The surface that this nanobody covers on the Andreprevotia protein FliT is helical, with small and branched hydrophobic side chains lying among glutamines and charged residues. None of the binders here has been made or assayed, so all structures and effects on binding are computed predictions.

Target sequence: MAVPDVSIIVQAMHALAARFNEAVSRGDWQAVFDAMPQWQVLQGQLRDIDWQAMAPAQRDALAQSLRNLQTLVDGLAEHAEAWRPELAALLQGSTTSSKLQQAYR

Starting nanobody: QVQLQESGGGLVQAGGSLRLSCAASGYTVRDAFNGWYRQAPGKEREFVAAIFFDDYTDYADSVKGRFTISRDNAKNTVYLQMNSLKPEDTAVYYCAAILLSGSGGSYWGQGTQVTVSS

Co-folded model of the target and the binder:
């Protein structure tokens, strides 16, 4: 039973971020906006990560996945700022950055 | 109580097809992110396919064009249709769900074995 539940949440967010990047490359910001409720639910579930309960290898793998996700989110948010600043704020929600800080404090 | 029960695994020749089912109870598959993952012996569990509650689907590159995820909301069941199977698809396949309510959490099934012989 080694895989923590939160790993599928992070993977789902990666999939959604990839979907957002594809939509933005077509100029289809409405597709990003329409899927934002899913993004917000997934972000909310990340705040339940218990880093102290994880094995070190699992923690390192998850932290790396979160760093990759943060990079995608930052790029999306930078472009969203020009279109609709409120969307940029929703994308960045501080959840990914906050979880990385928790992992290494 | 949330439960996910996989079925439909088995032994099949390379090039063949299988359809996996994931019968869900304790939540409604329409209101969840549902996915399939697999784990081969000695390897880490890896993503296979996912269906979002708005029916958007995503697939690992290694299975695109061969596998199809779907769900039947009336039967509360998620499916993985696997075509053109290869020996490297041999693994235990797990369904997983992320419930969209703020208290929902995430859940795994117990897995079903798929073995593809050459």
């Amino acid at each position: 039973m080694a895989v923590p539940d939160v790993s599928i949440i992070v993977q789902a967010m990666h999939a959604l971020a990839a979907r957002f990047n594809e939509a933005v490359s077509r100029g289809d910001w409405q597709a990003v906006f329409d899927a934002m409720p899913q993004w917000q639910v997934l972000q909310g579930q990340l705040r339940d990560i218990d880093w102290q309960a994880m094995a070190p290898a699992q923690r390192d793998a998850l932290a790396q996945s979160l760093r990759n996700l943060q990079t995608l989110v930052d790029g999306l948010a930078e472009h969203a700022e020009a279109w609709r600043p409120e969307l940029a704020a929703l994308l960045q929600g501080s959840t990914t950055s906050s979880k990385l800080q928790q992992a290494y404090r | 109580q949330v439960q996910l029960q996989e079925s439909g695994g088995g032994l099949v020749q390379a090039g063949g097809s299988l359809r996996l089912s994931c019968a869900a109870s304790g939540y409604t598959v329409r209101d969840a992110f549902n996915g399939w993952y697999r784990q081969a012996p000695g390897k880490e569990r890896e993503f296979v396919a996912a269906i979002f509650f708005d029916d958007y689907t995503d697939y690992a590159d290694s299975v695109k064009g061969r596998f199809t995820i779907s769900r039947d909301n009336a039967k509360n069941t998620v499916y993985l249709q696997m075509n053109s199977l290869k020996p490297e698809d041999t693994a235990v396949y797990y369904c997983a769900a992320i419930l969209l309510s703020g208290s929902g959490g995430s859940y795994w099934g117990q897995g079903t074995q798929v073995t593809v012989s050459s």

Residues are numbered sequentially along each chain, without an antibody numbering scheme. Every mutation is in the binder, and each step is compared with the reference, the best design up to that point.

Step 1. Tyr56, in the binder's CDR2, lies against target Arg19. What does the mutation Y56E do?

Result: It is predicted to be strongly deleterious, and the reference stays. The binder no longer has a reliable modelled position on the target. Glutamate could in principle pair with arginine, but its charge apparently cannot replace the broad face of the ring.

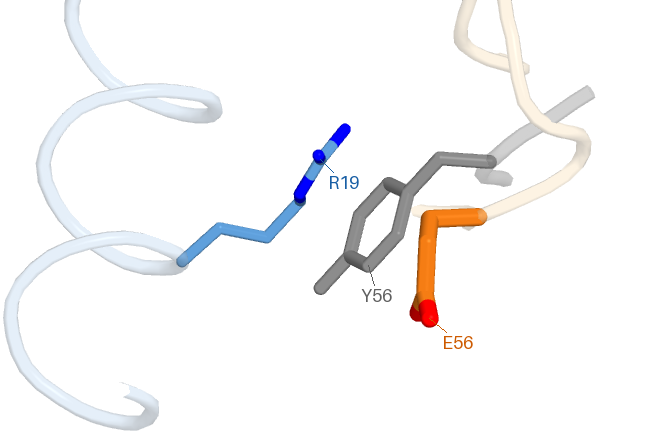
Y56E near target Arg19, with the old side chain gray, the new one orange and target residues blue, as in all the close-ups. In every panel, a dashed line is a polar contact in that particular model; some don't hold up in repeat predictions, and the text doesn't count them.

Step 2. What if Y56H replaces the same ring on Arg19, while L99V changes a CDR3 residue whose backbone hydrogen-bonds to target Gln45?

Result: The pair is predicted to destabilize the complex and is dropped. The binder's placement is again uncertain. Histidine may be too small a substitute for tyrosine, but the valine could also be responsible.

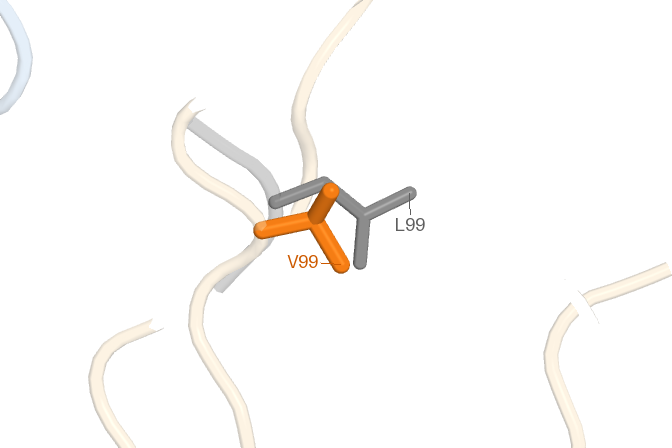
L99V, with no target residue close enough to be drawn.

Step 3. Phe33 in CDR1 rests on target Ala12. How does adding a hydroxyl through F33Y affect the design?

Result: The mutation is predicted to be beneficial and enters the reference. Tyr33 still rests on Ala12, and the binder's framework Trp108 gains a hydrogen bond to target Asp5. The hydroxyl has no evident partner, so the benefit may come from a small shift in how the binder sits.

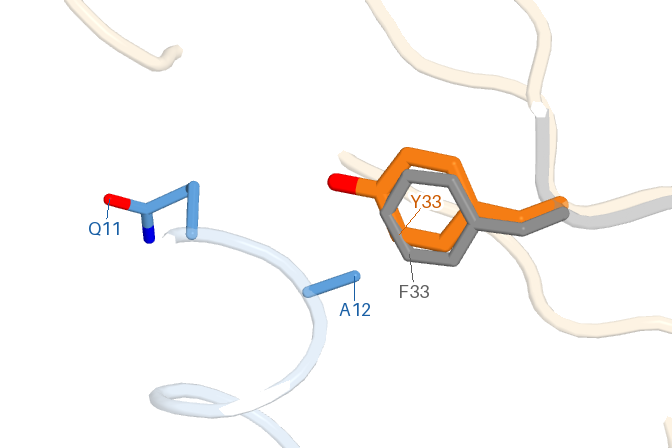
F33Y with target Gln11 and Ala12.

Step 4. In CDR2, Phe52 covers target Ala15, Leu16 and Gln38, and Phe53 also meets Gln38. What follows from F52V with F53P?

Result: Together they are predicted to stabilize the complex, and both are carried forward. Val52 contacts Leu16, while Pro53 lies on Gln38 and accepts a backbone hydrogen bond from target Arg19. Binder Tyr33 reaches Ile8, Tyr56 reaches Ala18, and Asp58 trades contact with Ala15 for a hydrogen bond to Gln11. Binder Asp54 gives up its Arg19 salt bridge and Gln38 hydrogen bond. A less bulky loop probably settles better against the helices, though neither mutation can be credited separately.

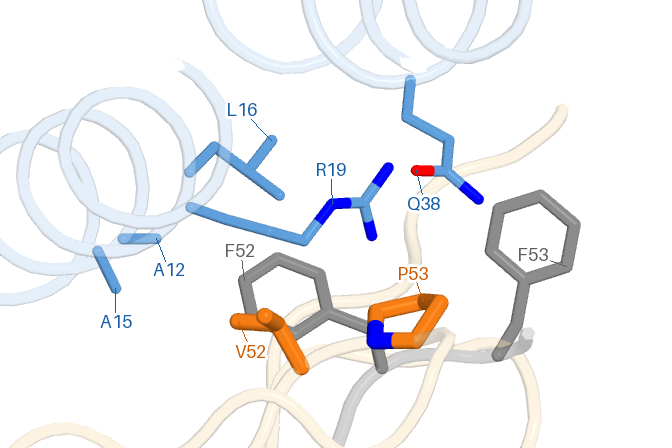
F52V and F53P with target Ala12, Ala15, Leu16, Arg19 and Gln38.

Step 5. Asp58 in CDR2 hydrogen-bonds to target Gln11. What is the effect of D58S?

Result: It is predicted to be neutral, and the reference keeps Asp58. Serine loses the bond and only grazes Ala15. That bond seems to add little, perhaps because water serves these polar groups equally well.

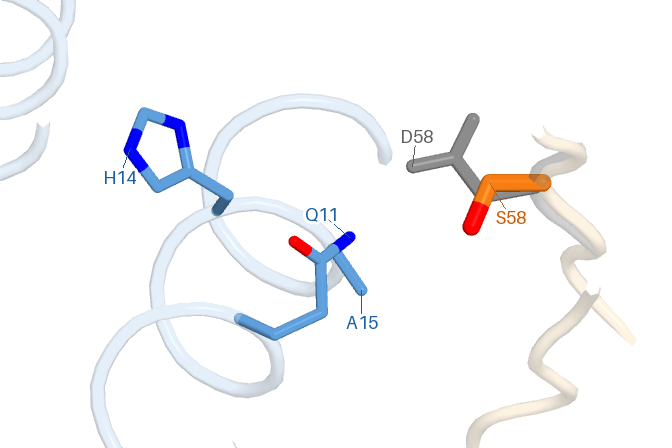
D58S with target Gln11, His14 and Ala15.

Step 6. Val52 sits against target Leu16. How does the binder fare with V52H?

Result: A large destabilization is predicted, so valine stays. His52 hydrogen-bonds to Arg19 but leaves Leu16. Binder Pro53 loses its own bond to Arg19, Tyr56 leaves Ala18, and Tyr33 shifts from Ile8 toward Gln38 and Leu42. The polar ring seems to disturb the fit by more than its new bond repays.

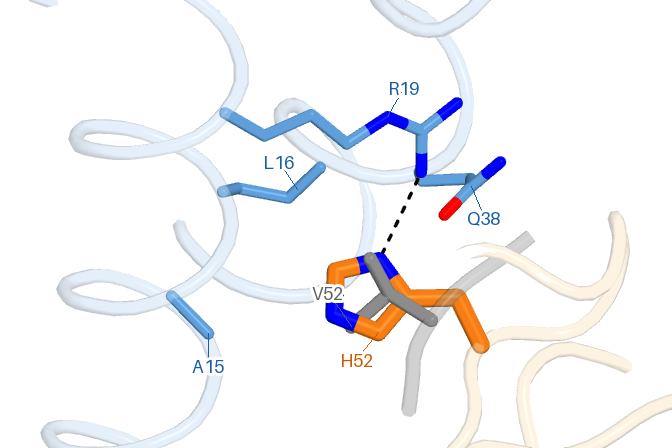
V52H with target Ala15, Leu16, Arg19 and Gln38.

Step 7. In CDR3, Ile98 contacts target Ile8, Ile9 and Leu42, and Leu100 now lies on Gln38 and Leu42. What do I98L and L100N do together?

Result: They are predicted to be highly deleterious, and neither is kept. Leu98 holds Ile8 and Ile9, but Asn100 only skims Gln38 and Val41, so both positions lose Leu42. Binder Val52, Pro53 and Asp58 also lose interactions, while the Asp54 salt bridge to Arg19 returns. Uncovering hydrophobic Leu42 is a plausible cause.

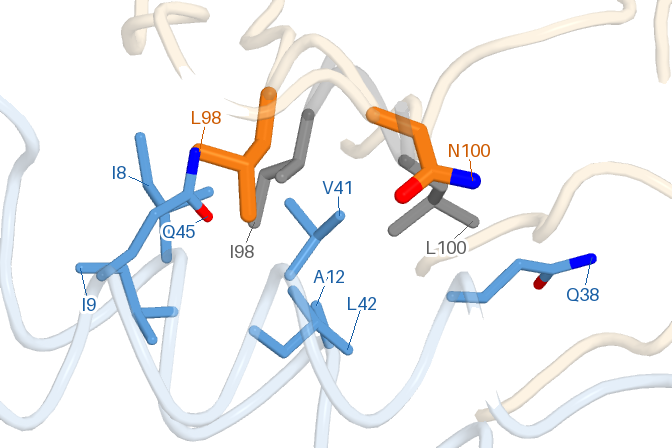
I98L and L100N with target Ile8, Ile9, Ala12, Gln38, Val41, Leu42 and Gln45.

Step 8. Ala96, at the base of CDR3, makes only slight contact with target Ile8. What happens with A96F?

Result: The mutation is predicted to destabilize the complex severely and is discarded. Phe96 does press on Ile8, but binder Tyr33 loses that residue, Ile98 loses Leu42, and Asp54 takes over from Pro53 at Arg19. The ring probably crowds a space that its neighbors already fill.

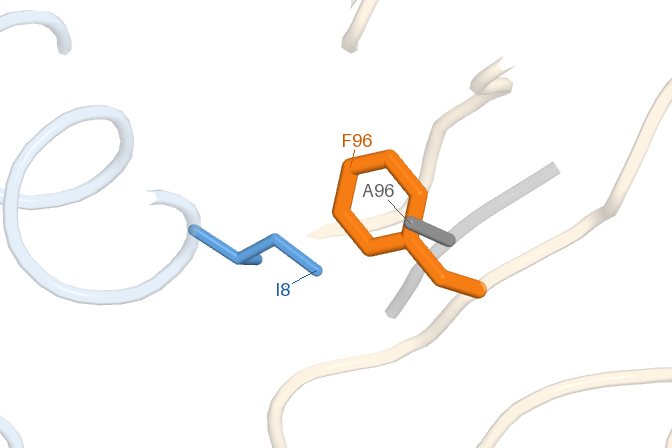
A96F with target Ile8.

Step 9. What comes of L100Y, which puts an aromatic ring where leucine meets target Gln38 and Leu42?

Result: The predicted effect is strongly deleterious, and Leu100 remains. Tyrosine reaches the same two residues, yet binder Val52 loses Leu16, Asp58 loses Gln11 and Trp108 loses Pro4. The larger side chain may tilt the binder, at a cost not recovered by the returning Asp54 salt bridge or by binder Ser106 packing on Ile8.

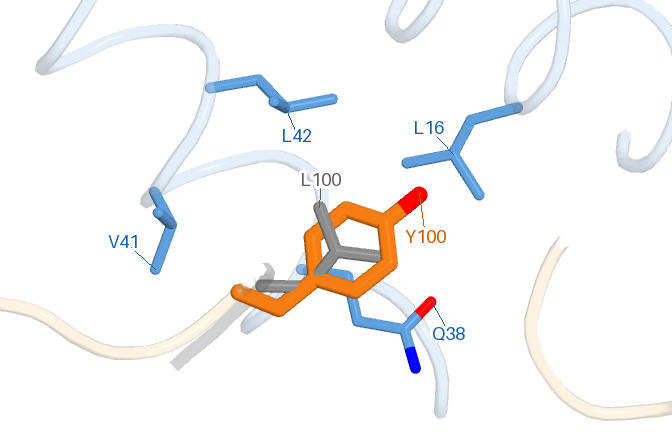
L100Y with target Leu16, Gln38, Val41 and Leu42.

Step 10. Leu99 now only brushes target Val41 and Gln45. How does a negative charge, from L99D, affect the complex?

Result: The mutation is predicted to be neutral and is not adopted. Asp99 stays at the fringe of Val41, and binder Asp58 loses its bond to Gln11. Position 99 is probably exposed enough to tolerate a charge.

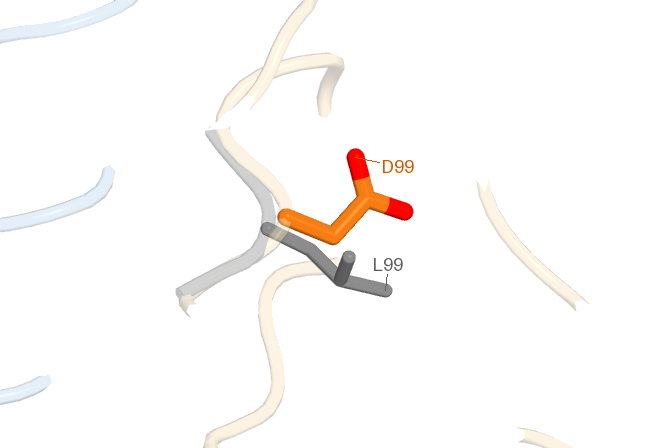
L99D, with no target residue near enough to appear.

Step 11. Tyr33 spans target Ile8, Gln11 and Ala12, while Pro53 contacts Gln38 and bonds to Arg19. What about Y33F with P53L?

Result: This combination is predicted to be deleterious, leaving the reference unchanged. Phe33 keeps those contacts and adds Ala15. Leu53 moves to Leu16, losing both of proline's interactions, and binder Asp54 pairs with Arg19. An altered loop shape may be the cost, though the missing hydroxyl could contribute, given step 3.

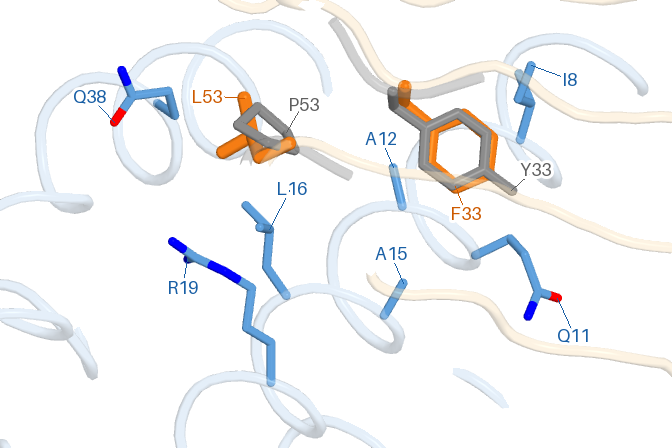
Y33F and P53L with target Ile8, Gln11, Ala12, Ala15, Leu16, Arg19 and Gln38.

Step 12. Leu100 lies on target Gln38 and Leu42, whereas Ser103, also in CDR3, has no lasting target contact. What do L100V and S103G bring?

Result: They are predicted to destabilize the complex greatly and are set aside. No dependable binding arrangement emerges. Valine may be too short to do leucine's job, and glycine may loosen the loop, but their effects cannot be separated.

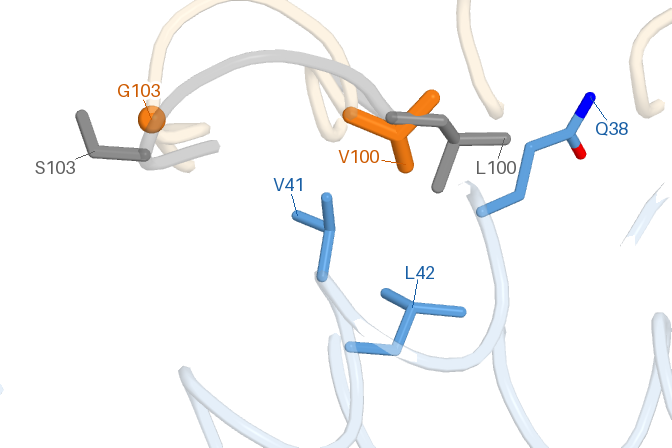
L100V and S103G with target Gln38, Val41 and Leu42.

Step 13. Y33V changes the residue on target Ile8, Gln11 and Ala12, and G102Y changes a CDR3 glycine that grazes Val41. How does this pair do?

Result: It is predicted to be very deleterious and is not retained. Val33 reaches only Ala12, and Tyr102 finds no stable partner. Despite some new packing elsewhere, binder Pro53 and Asp58 lose their hydrogen bonds. Removing the ring at 33 likely leaves a gap, and the loop may also need glycine's flexibility.

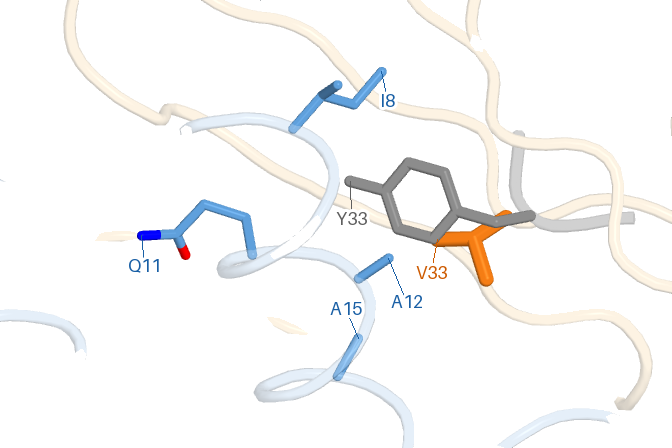
Y33V with target Ile8, Gln11, Ala12 and Ala15.

Step 14. Leu99 and Gly102 both skim target Val41, and Leu99 skims Gln45 too. What is the outcome of L99T with G102A?

Result: The two are predicted to destabilize the complex, so the reference stands. Their light contacts persist and binder Asp54 regains Arg19, which does not explain the loss. An effect on the shape of CDR3 is possible.

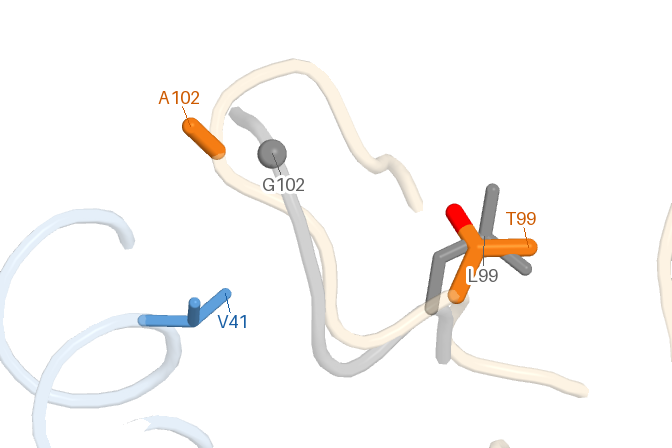
L99T and G102A with target Val41.

Step 15. In CDR3, Leu99 lightly touches target Val41 and Gln45, and Ser106 now sits loosely by Asp5, Ile8 and Gln45. What do L99N and S106P do?

Result: The pair is predicted to be beneficial, and both join the reference. Asn99 stays marginal, near Val41, while Pro106 packs against Asp5, Ile8 and Ile9. Proline's nonpolar ring suits the isoleucines and may stiffen the loop. The contacts point toward it, but neither mutation is tried alone.

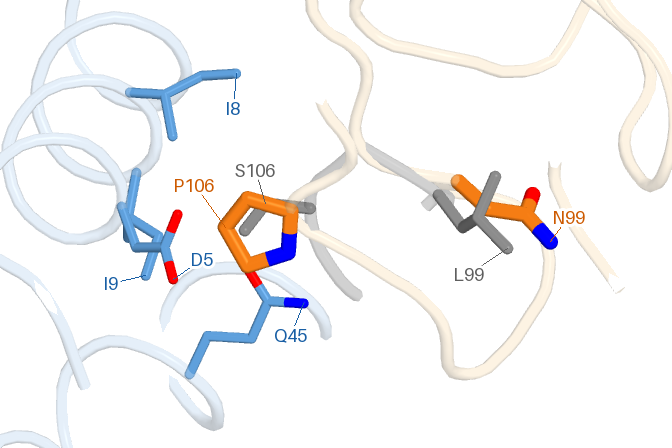
S106P and L99N with target Asp5, Ile8, Ile9 and Gln45.

Step 16. Tyr56 now lies along target Ala18, Arg19 and Glu22, and Leu100 on Gln38 and Leu42. How does Y56W with L100N compare?

Result: A strongly deleterious effect is predicted, and both are dropped. Trp56 keeps the tyrosine's contacts, but Asn100 again loses Leu42. Binder Tyr33 leaves Gln11, and Asp54 replaces Pro53 at Arg19. The resemblance to step 7 suggests the asparagine is costly, without clearing tryptophan.

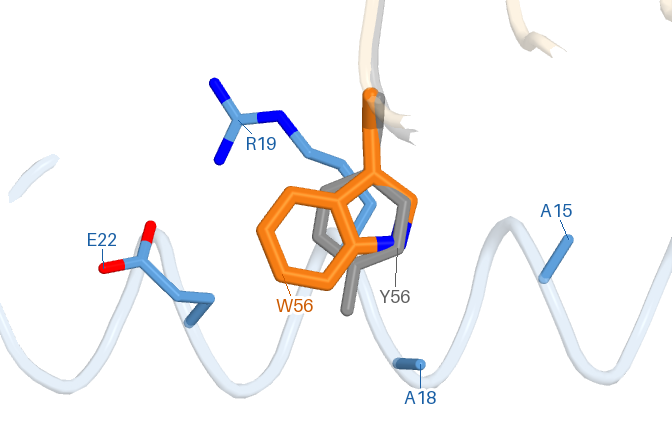
Y56W with target Ala15, Ala18, Arg19 and Glu22.

Step 17. What does L100S do by itself to the position that contacts target Gln38 and Leu42?

Result: It is predicted to destabilize the complex substantially, and leucine stays. Ser100 keeps Gln38 but misses Leu42, and the changes at binder Tyr33, Pro53 and Asp54 repeat those of step 16. This single mutation supports the inference that leucine's nonpolar reach helps seat the whole binder.

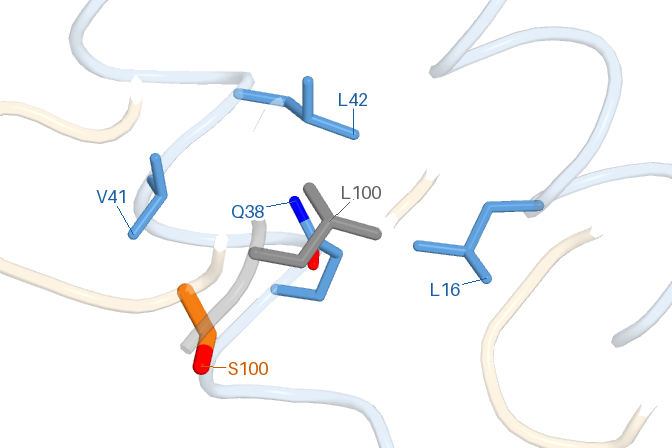
L100S with target Leu16, Gln38, Val41 and Leu42.

The best design overall comes from step 15 and carries F33Y, F52V, F53P, L99N and S106P. It is predicted to be far better than the starting nanobody, with a confidently modelled interface.

Final sequence: QVQLQESGGGLVQAGGSLRLSCAASGYTVRDAYNGWYRQAPGKEREFVAAIVPDDYTDYADSVKGRFTISRDNAKNTVYLQMNSLKPEDTAVYYCAAINLSGSGGPYWGQGTQVTVSS

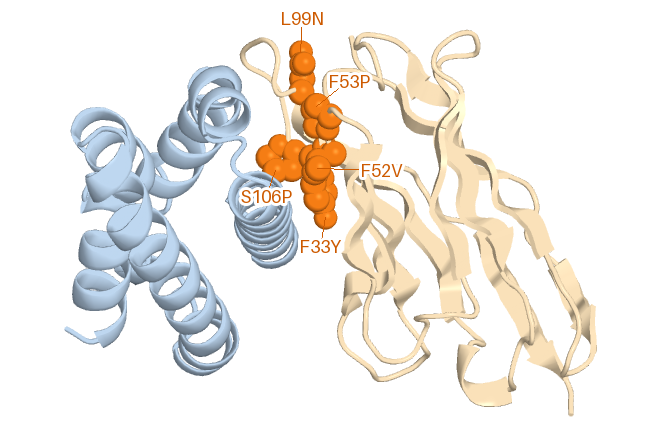
The whole final complex, with the target pale blue, the binder pale orange and side chains that differ from the start as orange spheres.

For this target, the predictions favor closely fitted nonpolar cover over Ile8, Ile9 and Leu42. Binder Ile98 spans these residues, with Pro106 on the isoleucines and Tyr37 and Trp108 from the framework around Ile8. Position 96 does better as alanine than as phenylalanine. Position 100 favors leucine, since every design with a shorter, more polar or aromatic residue there fares much worse.

Over target Ile8, Gln11 and Ala12, the predictions favor tyrosine at binder position 33. In CDR2 they favor compact Val52 against Leu16, Pro53 with its backbone bonded to Arg19, and the Tyr56 ring along Ala18, Arg19 and Glu22. Positions 58 and 99 appear more forgiving, and Gly102 is best left alone, although it is changed only in pairs.

The modelled results argue against histidine at 52, glutamate at 56, and added bulk where the fit is already close. They also caution against trusting an attractive contact in isolation: the salt bridge from binder Asp54 to target Arg19 returns in many poorer designs, while the best one does without it.